Scientist: A tryptophan lies across the site where an 82-residue minibinder meets its target, a ricin B lectin domain-containing protein from Agaricomycetes.

The target is: MPIATGLYIIKNVKQTNIAALADPNDGSPLAANARSYGDDEKWNVSLLGNGKYTIRNLQQASFANAGNRASAGATVEGRAQQQQWEIQETRVKGQYTIATTDSRIYWGLADDQPGTPIELSTSATDTRNWWSFERA

The starting binder is: NEEELLEEIAAFLQEMVDELMEAEDPLEKLKEIYERVKKKLEENPDSDELKWVYYLIADYFSGRTDYSIEDVKQIMKGVVEQ

Co-folded model of the target and the binder:
Amino acid sequence: MPIATGLYIIKNVKQTNIAALADPNDGSPLAANARSYGDDEKWNVSLLGNGKYTIRNLQQASFANAGNRASAGATVEGRAQQQQWEIQETRVKGQYTIATTDSRIYWGLADDQPGTPIELSTSATDTRNWWSFERA
Amino acid sequence: NEEELLEEIAAFLQEMVDELMEAEDPLEKLKEIYERVKKKLEENPDSDELKWVYYLIADYFSGRTDYSIEDVKQIMKGVVEQ
């Protein structure tokens, strides 16, 4: 089931922490924390006509962006310039990958420590790279 | 009360979507909608939905996004239906 356009929190399946963006400056890293119910952990997720998505932080108004030709280990950042993402359901209903469109590298979260950056990772089957979208 | 305000905002945005979908000139209609949403947002500065639609339209006209007019229509419809 494709994710519908809406306002979501984005929760890591393995680590359970929530994606957030702390400030509006270009290059500021997306990172994950325990849920705090602030607007900085809420995301405008928009389904486009080509089946791709943009993901924009509610508080900062910045788009999630890893740049062109991003490689594994690159941090997902907030930027004024949009980037499109592929969001696809895994074999587990309600759990999704979020991937670059050009190289198919996935948002991942290495551990459950507060403030761990969200980094691109290559495994489509590692639950550290799987996310749920909960209506905010 | 807050429930009545949220319903008023949802009804307002549904009206904006309907006008955009029916417009013979969607670009000109969208300019008109932008000003009406801006005014409504000034009256309701904490509305997440009004902020979203306002920024969507502002970014479209500024060239900050690669959205087509059809993408804008689809996103606005999705915001109202969520």

Colleague: Every structure and outcome here is computed, and none is measured. Each mutant is built on and compared with the best design so far, called the reference.

Scientist: Binder G78, in helix 4, only grazes target T5. Is G78->A a gain, a loss or neutral for binding?

Colleague: A large predicted gain, and this mutant becomes the reference. A78 rests against target T5. The methyl probably fills a small gap, and alanine also favors a helix more than glycine does. Elsewhere, binder D66 gains hydrogen bonds to target Q82 and Q84, and binder D71 meets target L48, while a few other packing contacts lapse.

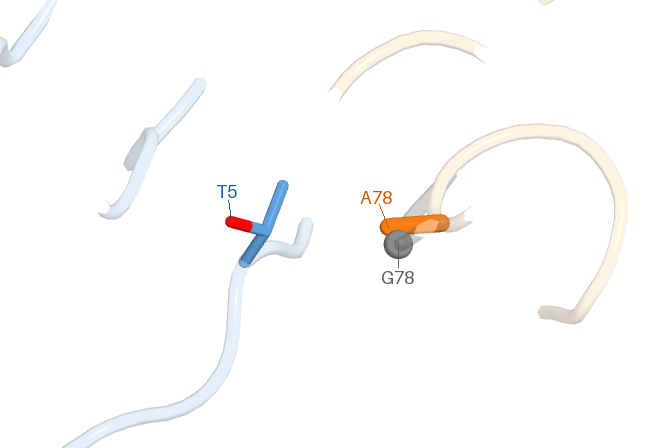
G78->A is shown beside target T5, with the old residue gray, the new one orange and the target's residues blue. Only one of the repeated predictions is pictured each time, with dashes for its possible hydrogen bonds; the text goes by what most predictions agree on, which may be fewer bonds.

Scientist: So binder D66, in a loop, bonds to two target glutamines, while D71, in helix 4, touches target L48 and hydrogen-bonds to the G49 backbone. How does D66->I with D71->N look?

Colleague: Very poor: predicted binding deteriorates sharply. No reliable bound arrangement emerges, so there are no contacts to interpret, and neither mutation can be blamed alone.

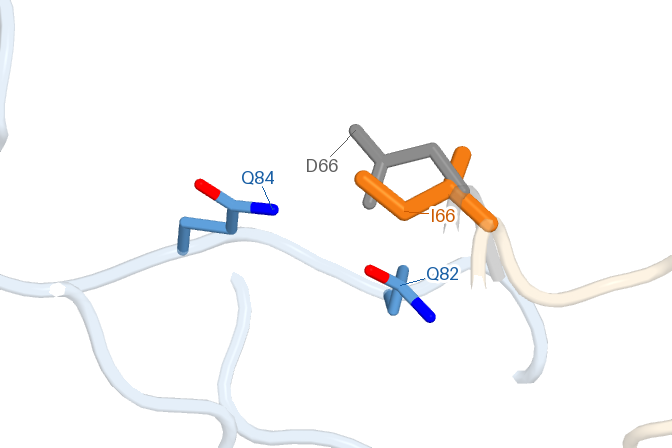
D66->I is shown with target Q82 and Q84.

Scientist: The binder's own Q82, its last residue, hydrogen-bonds to target R135. Is binding stronger or weaker with Q82->M?

Colleague: Neither; it is predicted to be about equal, and the reference stays. Methionine gives up the hydrogen bond and lies against target G6, perhaps an even trade.

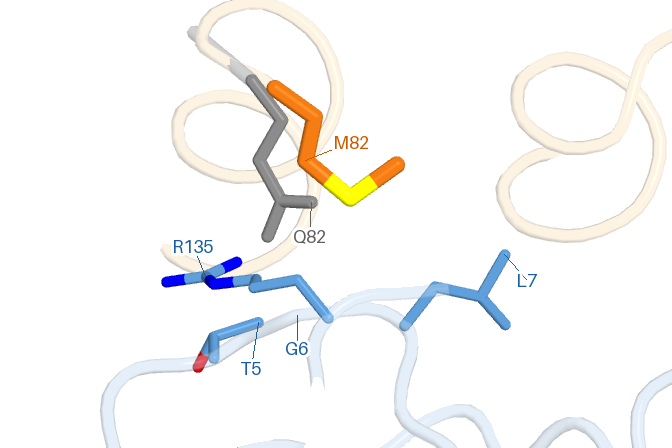
Binder Q82->M is shown with target T5, G6, L7 and R135.

Scientist: Would Q82->R, replacing that same partner of target R135, improve, impair or maintain binding?

Colleague: It is expected to impair it. Arginine touches target L7 and hydrogen-bonds to the A136 backbone, but the R135 bond is gone. Since methionine loses that bond without penalty, the trouble may be a positive charge near the target's arginine.

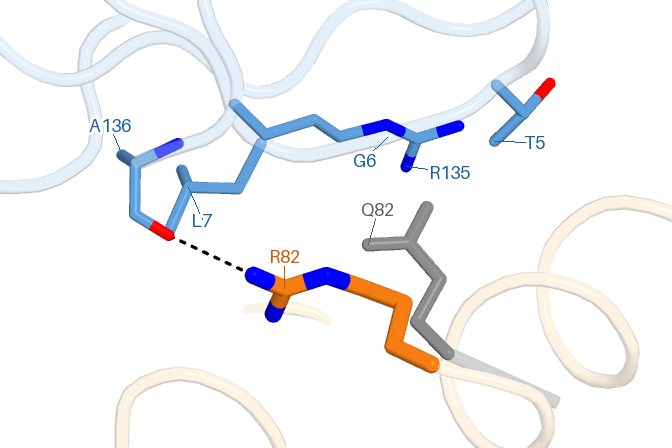
Binder Q82->R is shown with target L7, R135, A136 and nearby residues.

Scientist: What happens with D66->R, at the binder aspartate that bonds to target Q82 and Q84?

Colleague: Predicted binding goes far down. Arginine makes neither hydrogen bond and merely brushes target Q82. It is probably too long for a space that suits a short side chain.

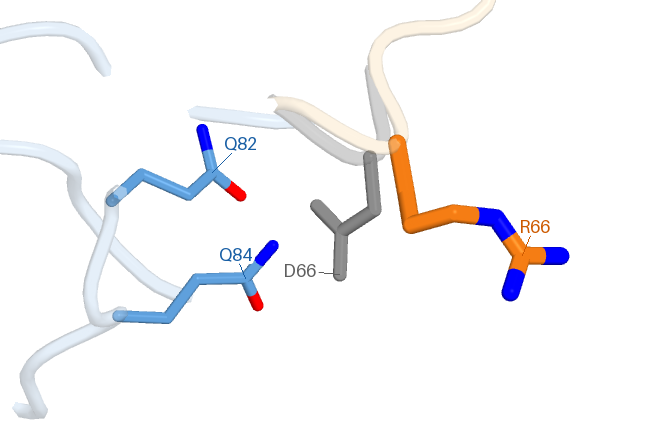
D66->R is shown beside target Q82 and Q84.

Scientist: True or false: D66->N, facing the same two glutamines, changes binding very little.

Colleague: True, in the predictions, and the reference keeps D66. Asparagine preserves both hydrogen bonds, which suggests that size and polarity matter more here than negative charge.

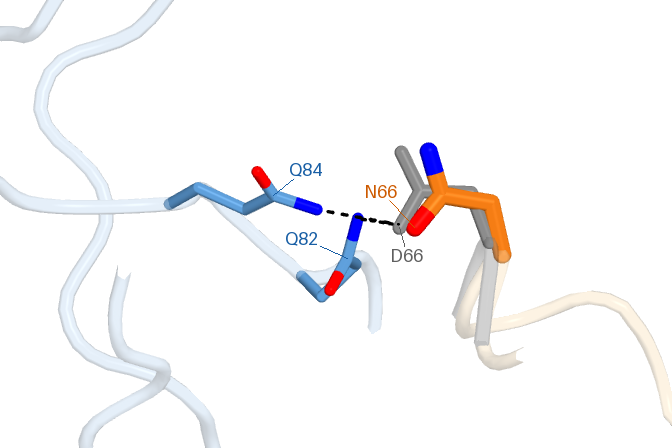
D66->N is shown beside target Q82 and Q84.

Scientist: Binder K51, in helix 3, scarcely reaches target D39, and A78 rests on target T5. How would you label K51->R with A78->D: gain, loss or neutral?

Colleague: A predicted loss. R51 forms a salt bridge with target D39 and touches L58, while D78 stays against target T5 and adds a hydrogen bond to it. Binder D71, however, loses target L48. Crowding a carboxylate into alanine's place may cost more than the new bonds return, but the two mutations' effects cannot be separated.

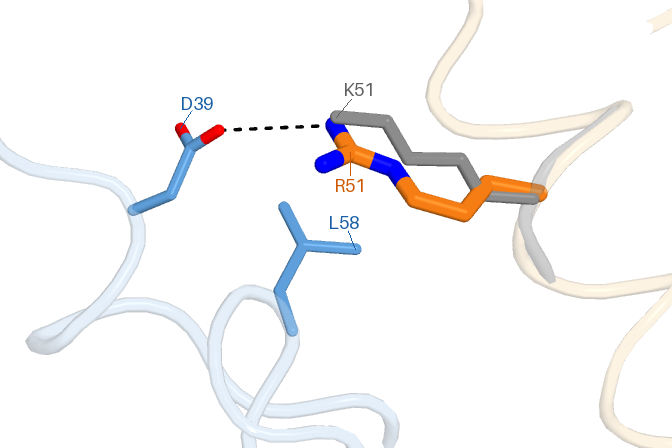
K51->R is shown with target D39 and L58.

Scientist: Binder V17, in helix 1, has no lasting contact with the target. How does V17->L look?

Colleague: Unremarkable, with computed binding about unchanged, so it is not kept. Leucine makes no steady contact either, which probably explains why.

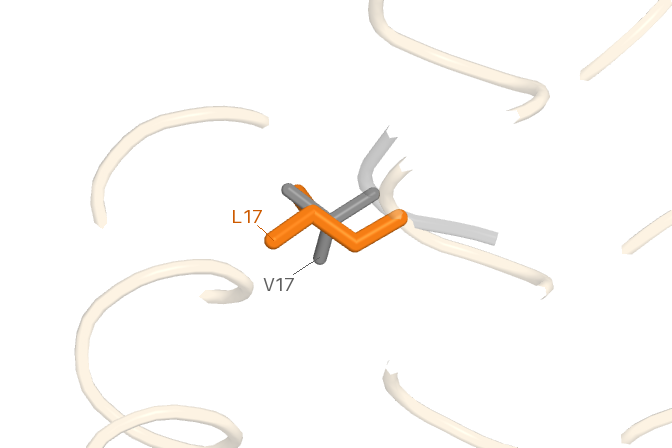
V17->L is shown with no target residue near enough to draw.

Scientist: The binder's tryptophan, W52 in helix 3, covers target T5, G6, L7 and N44. Pick the word for binding with W52->H: stronger or weaker?

Colleague: Much weaker, by prediction. Histidine touches and hydrogen-bonds to target N44 but leaves T5, G6 and L7. Glycine exposes backbone that a broad ring can lie on, and one hydrogen bond apparently cannot replace that coverage.

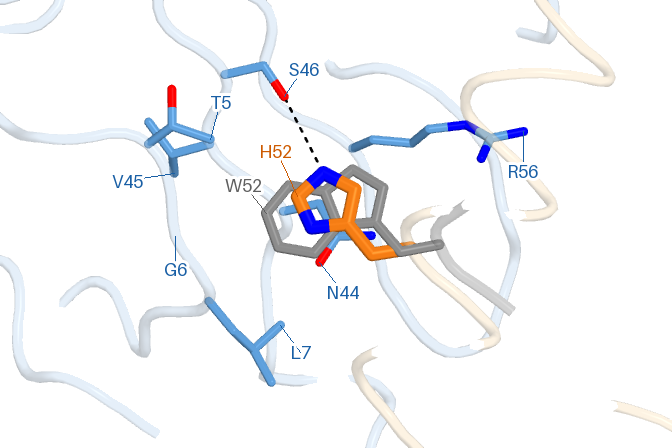
W52->H is shown with target residues including T5, G6, L7 and N44.

Scientist: Binder I75, in helix 4, sits against target S46. What is your estimate for I75->L?

Colleague: It is predicted to impair binding severely. Leucine keeps target S46 and adds T5, but binder W52 loses target L7 and binder D71 loses target L48. Moving the side chain's branch may shift how the helices sit on the target.

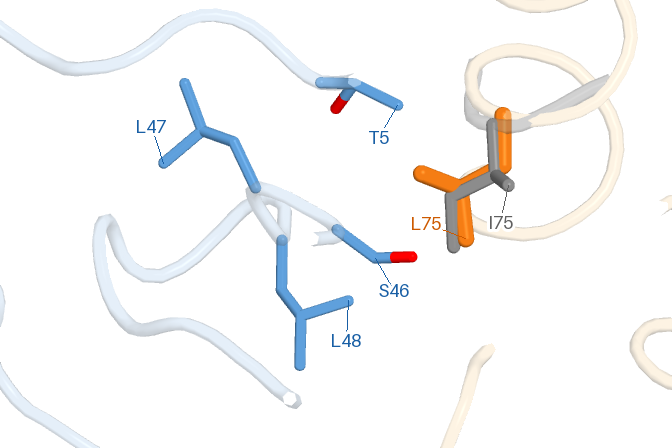
I75->L is shown with target T5, S46, L47 and L48.

Scientist: What happens with W52->V, at the binder position spanning target T5 to L7 and N44?

Colleague: Modelled binding goes down. Valine reaches only target N44, again suggesting that lost coverage is the cost. The contacts don't explain why it suffers less than histidine.

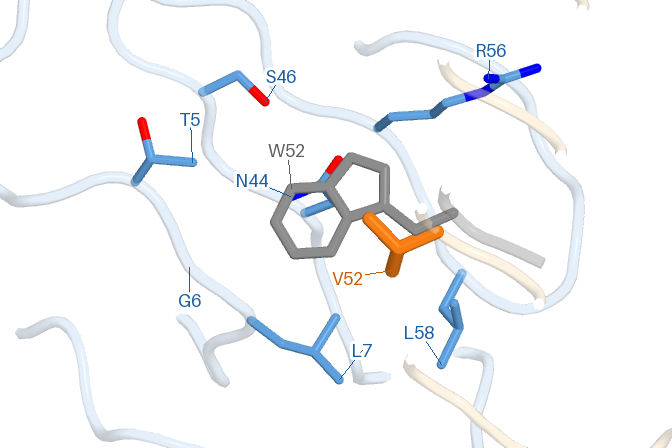
W52->V is shown with target residues including T5, G6, L7 and N44.

Scientist: In the reference, binder D59 in helix 3 leans on target F63, and D66 bonds to target Q82 and Q84. True or false: D59->N with D66->N changes binding very little.

Colleague: False; predicted binding deteriorates greatly, and the binder cannot be placed with confidence. D66->N alone is neutral, so suspicion falls on D59->N or the combination. D59 forms a salt bridge with target R56 in the starting design, so its charge may matter.

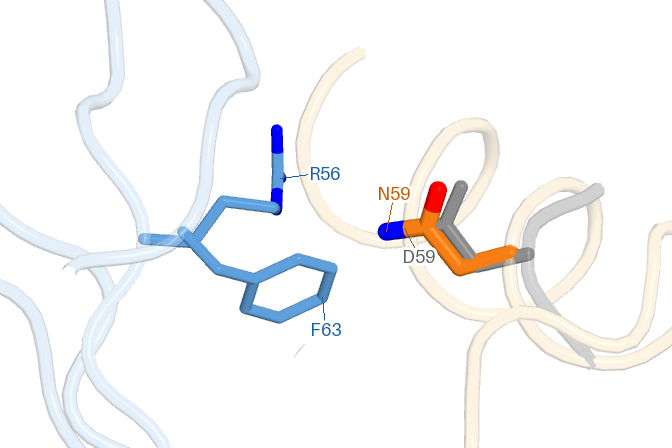
D59->N is shown near target R56 and F63, with the mutant laid onto the reference's pose.

Scientist: Binder Y67, in the loop, lies against target L48 and T54 and hydrogen-bonds to T54. Gain, loss or neutral for Y67->I?

Colleague: A loss in computed binding. Isoleucine keeps target L48 but loses T54 entirely. Tyrosine probably suits this mixed patch by offering both a ring for packing and a polar tip.

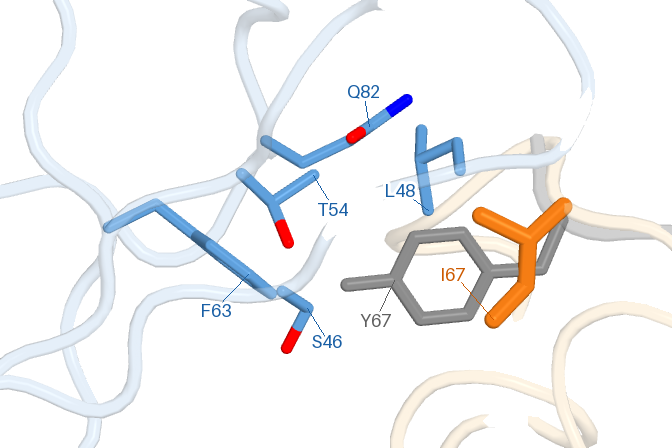
Y67->I is shown with target S46, L48, T54, F63 and Q82.

Scientist: Binder R64, also in the loop, touches target A80, and its backbone hydrogen-bonds to target Q81 and the Q82 backbone. How does R64->Y look together with W52->N, at the ring over target T5 to L7 and N44?

Colleague: Very poor; predicted binding falls steeply, with no dependable placement of the binder. The other W52 mutants make the missing tryptophan a plausible cause, but R64->Y may contribute.

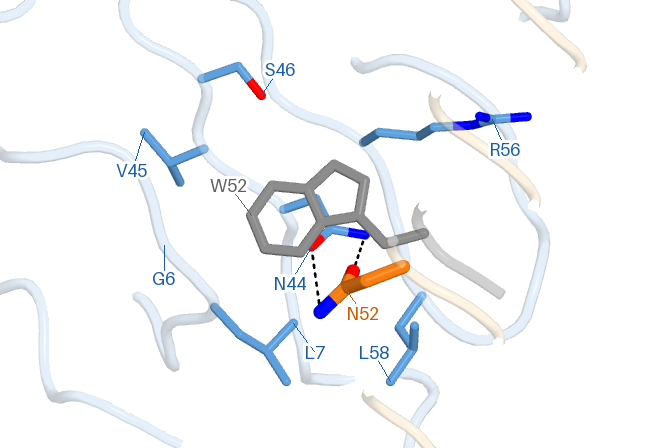
W52->N is shown with target residues including G6, L7 and N44.

Scientist: Binder D48, in helix 3, touches target L58 and sits near another negative charge, target D39. Stronger or weaker with D48->Q?

Colleague: Neither; the prediction is about equal, and D48 stays. Glutamine removes the like-charge pairing, hydrogen-bonds to target D39 and touches both L7 and L58. Those contacts look better, so they don't explain the flat result.

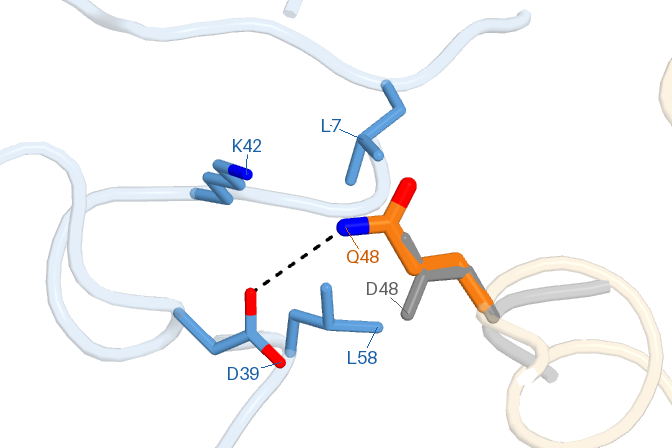
D48->Q is shown with target L7, D39, K42 and L58.

Scientist: Binder D71 meets target L48 and the G49 backbone. Do you expect D71->E to improve, impair or maintain binding?

Colleague: It is expected to impair it badly, and no trustworthy complex emerges. The charge is unchanged, so the extra methylene may carry the carboxylate past its backbone partner. The earlier mutant containing D71->N also fares badly, though it carries another mutation too.

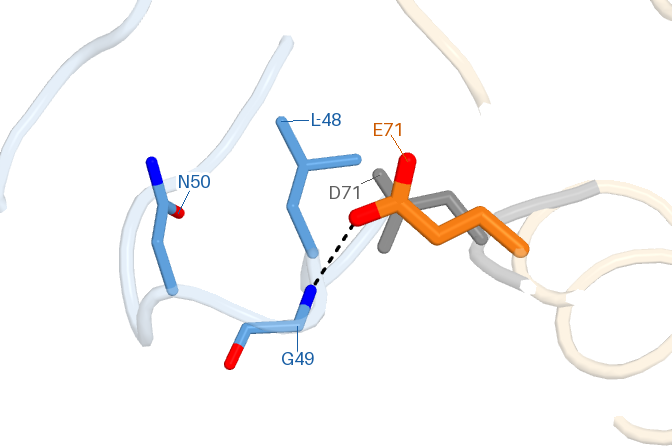
D71->E is shown with target L48, G49 and N50.

Scientist: Binder R64 touches target A80 and bonds through its backbone to Q81 and Q82, while binder T65 lies against target F63 and Q82. What happens with R64->N plus T65->V?

Colleague: Predicted binding goes up, and this mutant becomes the reference. Both new residues keep their predecessors' contacts. Binder D66 exchanges its side-chain bonds to target Q82 and Q84 for a backbone hydrogen bond to Q82. Valine has a methyl in place of threonine's hydroxyl, which may suit the F63 ring, and asparagine may favor the loop's turn. Neither can be credited alone.

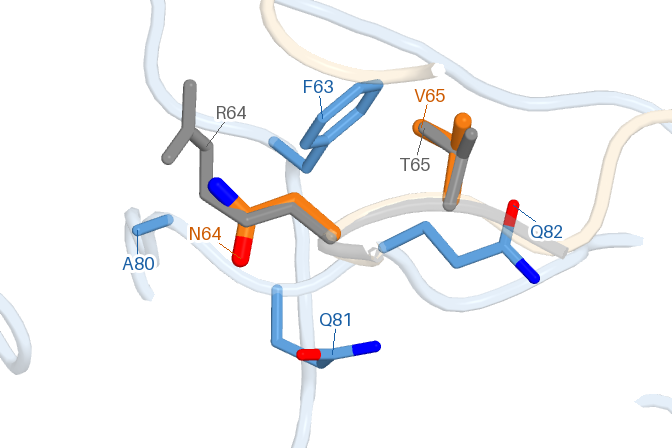
R64->N and T65->V are shown with target F63, A80, Q81 and Q82.

Scientist: Which design is best overall?

Colleague: That one, carrying G78->A, R64->N and T65->V. Its predicted binding is far better than the starting design's, and its interface is modelled with confidence.

Its sequence is: NEEELLEEIAAFLQEMVDELMEAEDPLEKLKEIYERVKKKLEENPDSDELKWVYYLIADYFSGNVDYSIEDVKQIMKAVVEQ

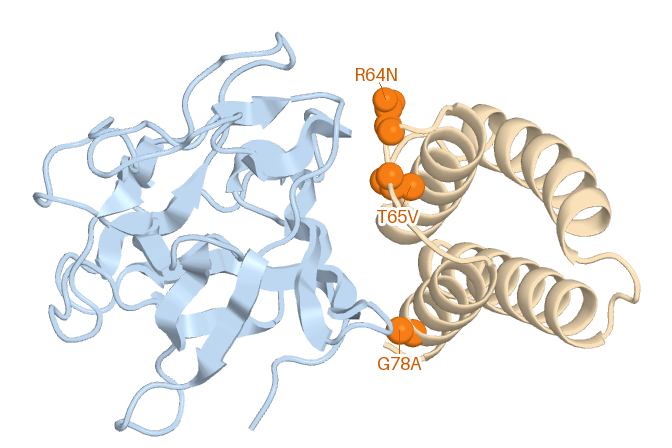
The final complex is shown with the target pale blue, the binder pale orange and the side chains that differ from the start as orange spheres.

Scientist: What does this target want from a binder?

Colleague: The predictions favor a close fit, built around a broad tryptophan at binder position 52 over target T5, G6, L7 and N44. In helix 4, they favor alanine at 78 against target T5, isoleucine at 75 against S46, and aspartate at 71 by the G49 backbone.

In the binder's loop, they favor tyrosine at 67 across target L48 and T54, a short polar residue at 66, and the pairing of N64 and V65 along target F63 and A80 to Q82. Binder D59, near target R56 and F63, seems worth keeping, on less direct evidence. Binder positions 17, 48 and 82 each tolerate a substitution without benefit.

They argue against shrinking binder W52 or Y67, placing arginine at 66 or 82, and possibly putting a charge at 78. Even conservative mutations such as I75->L and D71->E carry large predicted costs, and an added hydrogen bond or salt bridge does not by itself make a better design.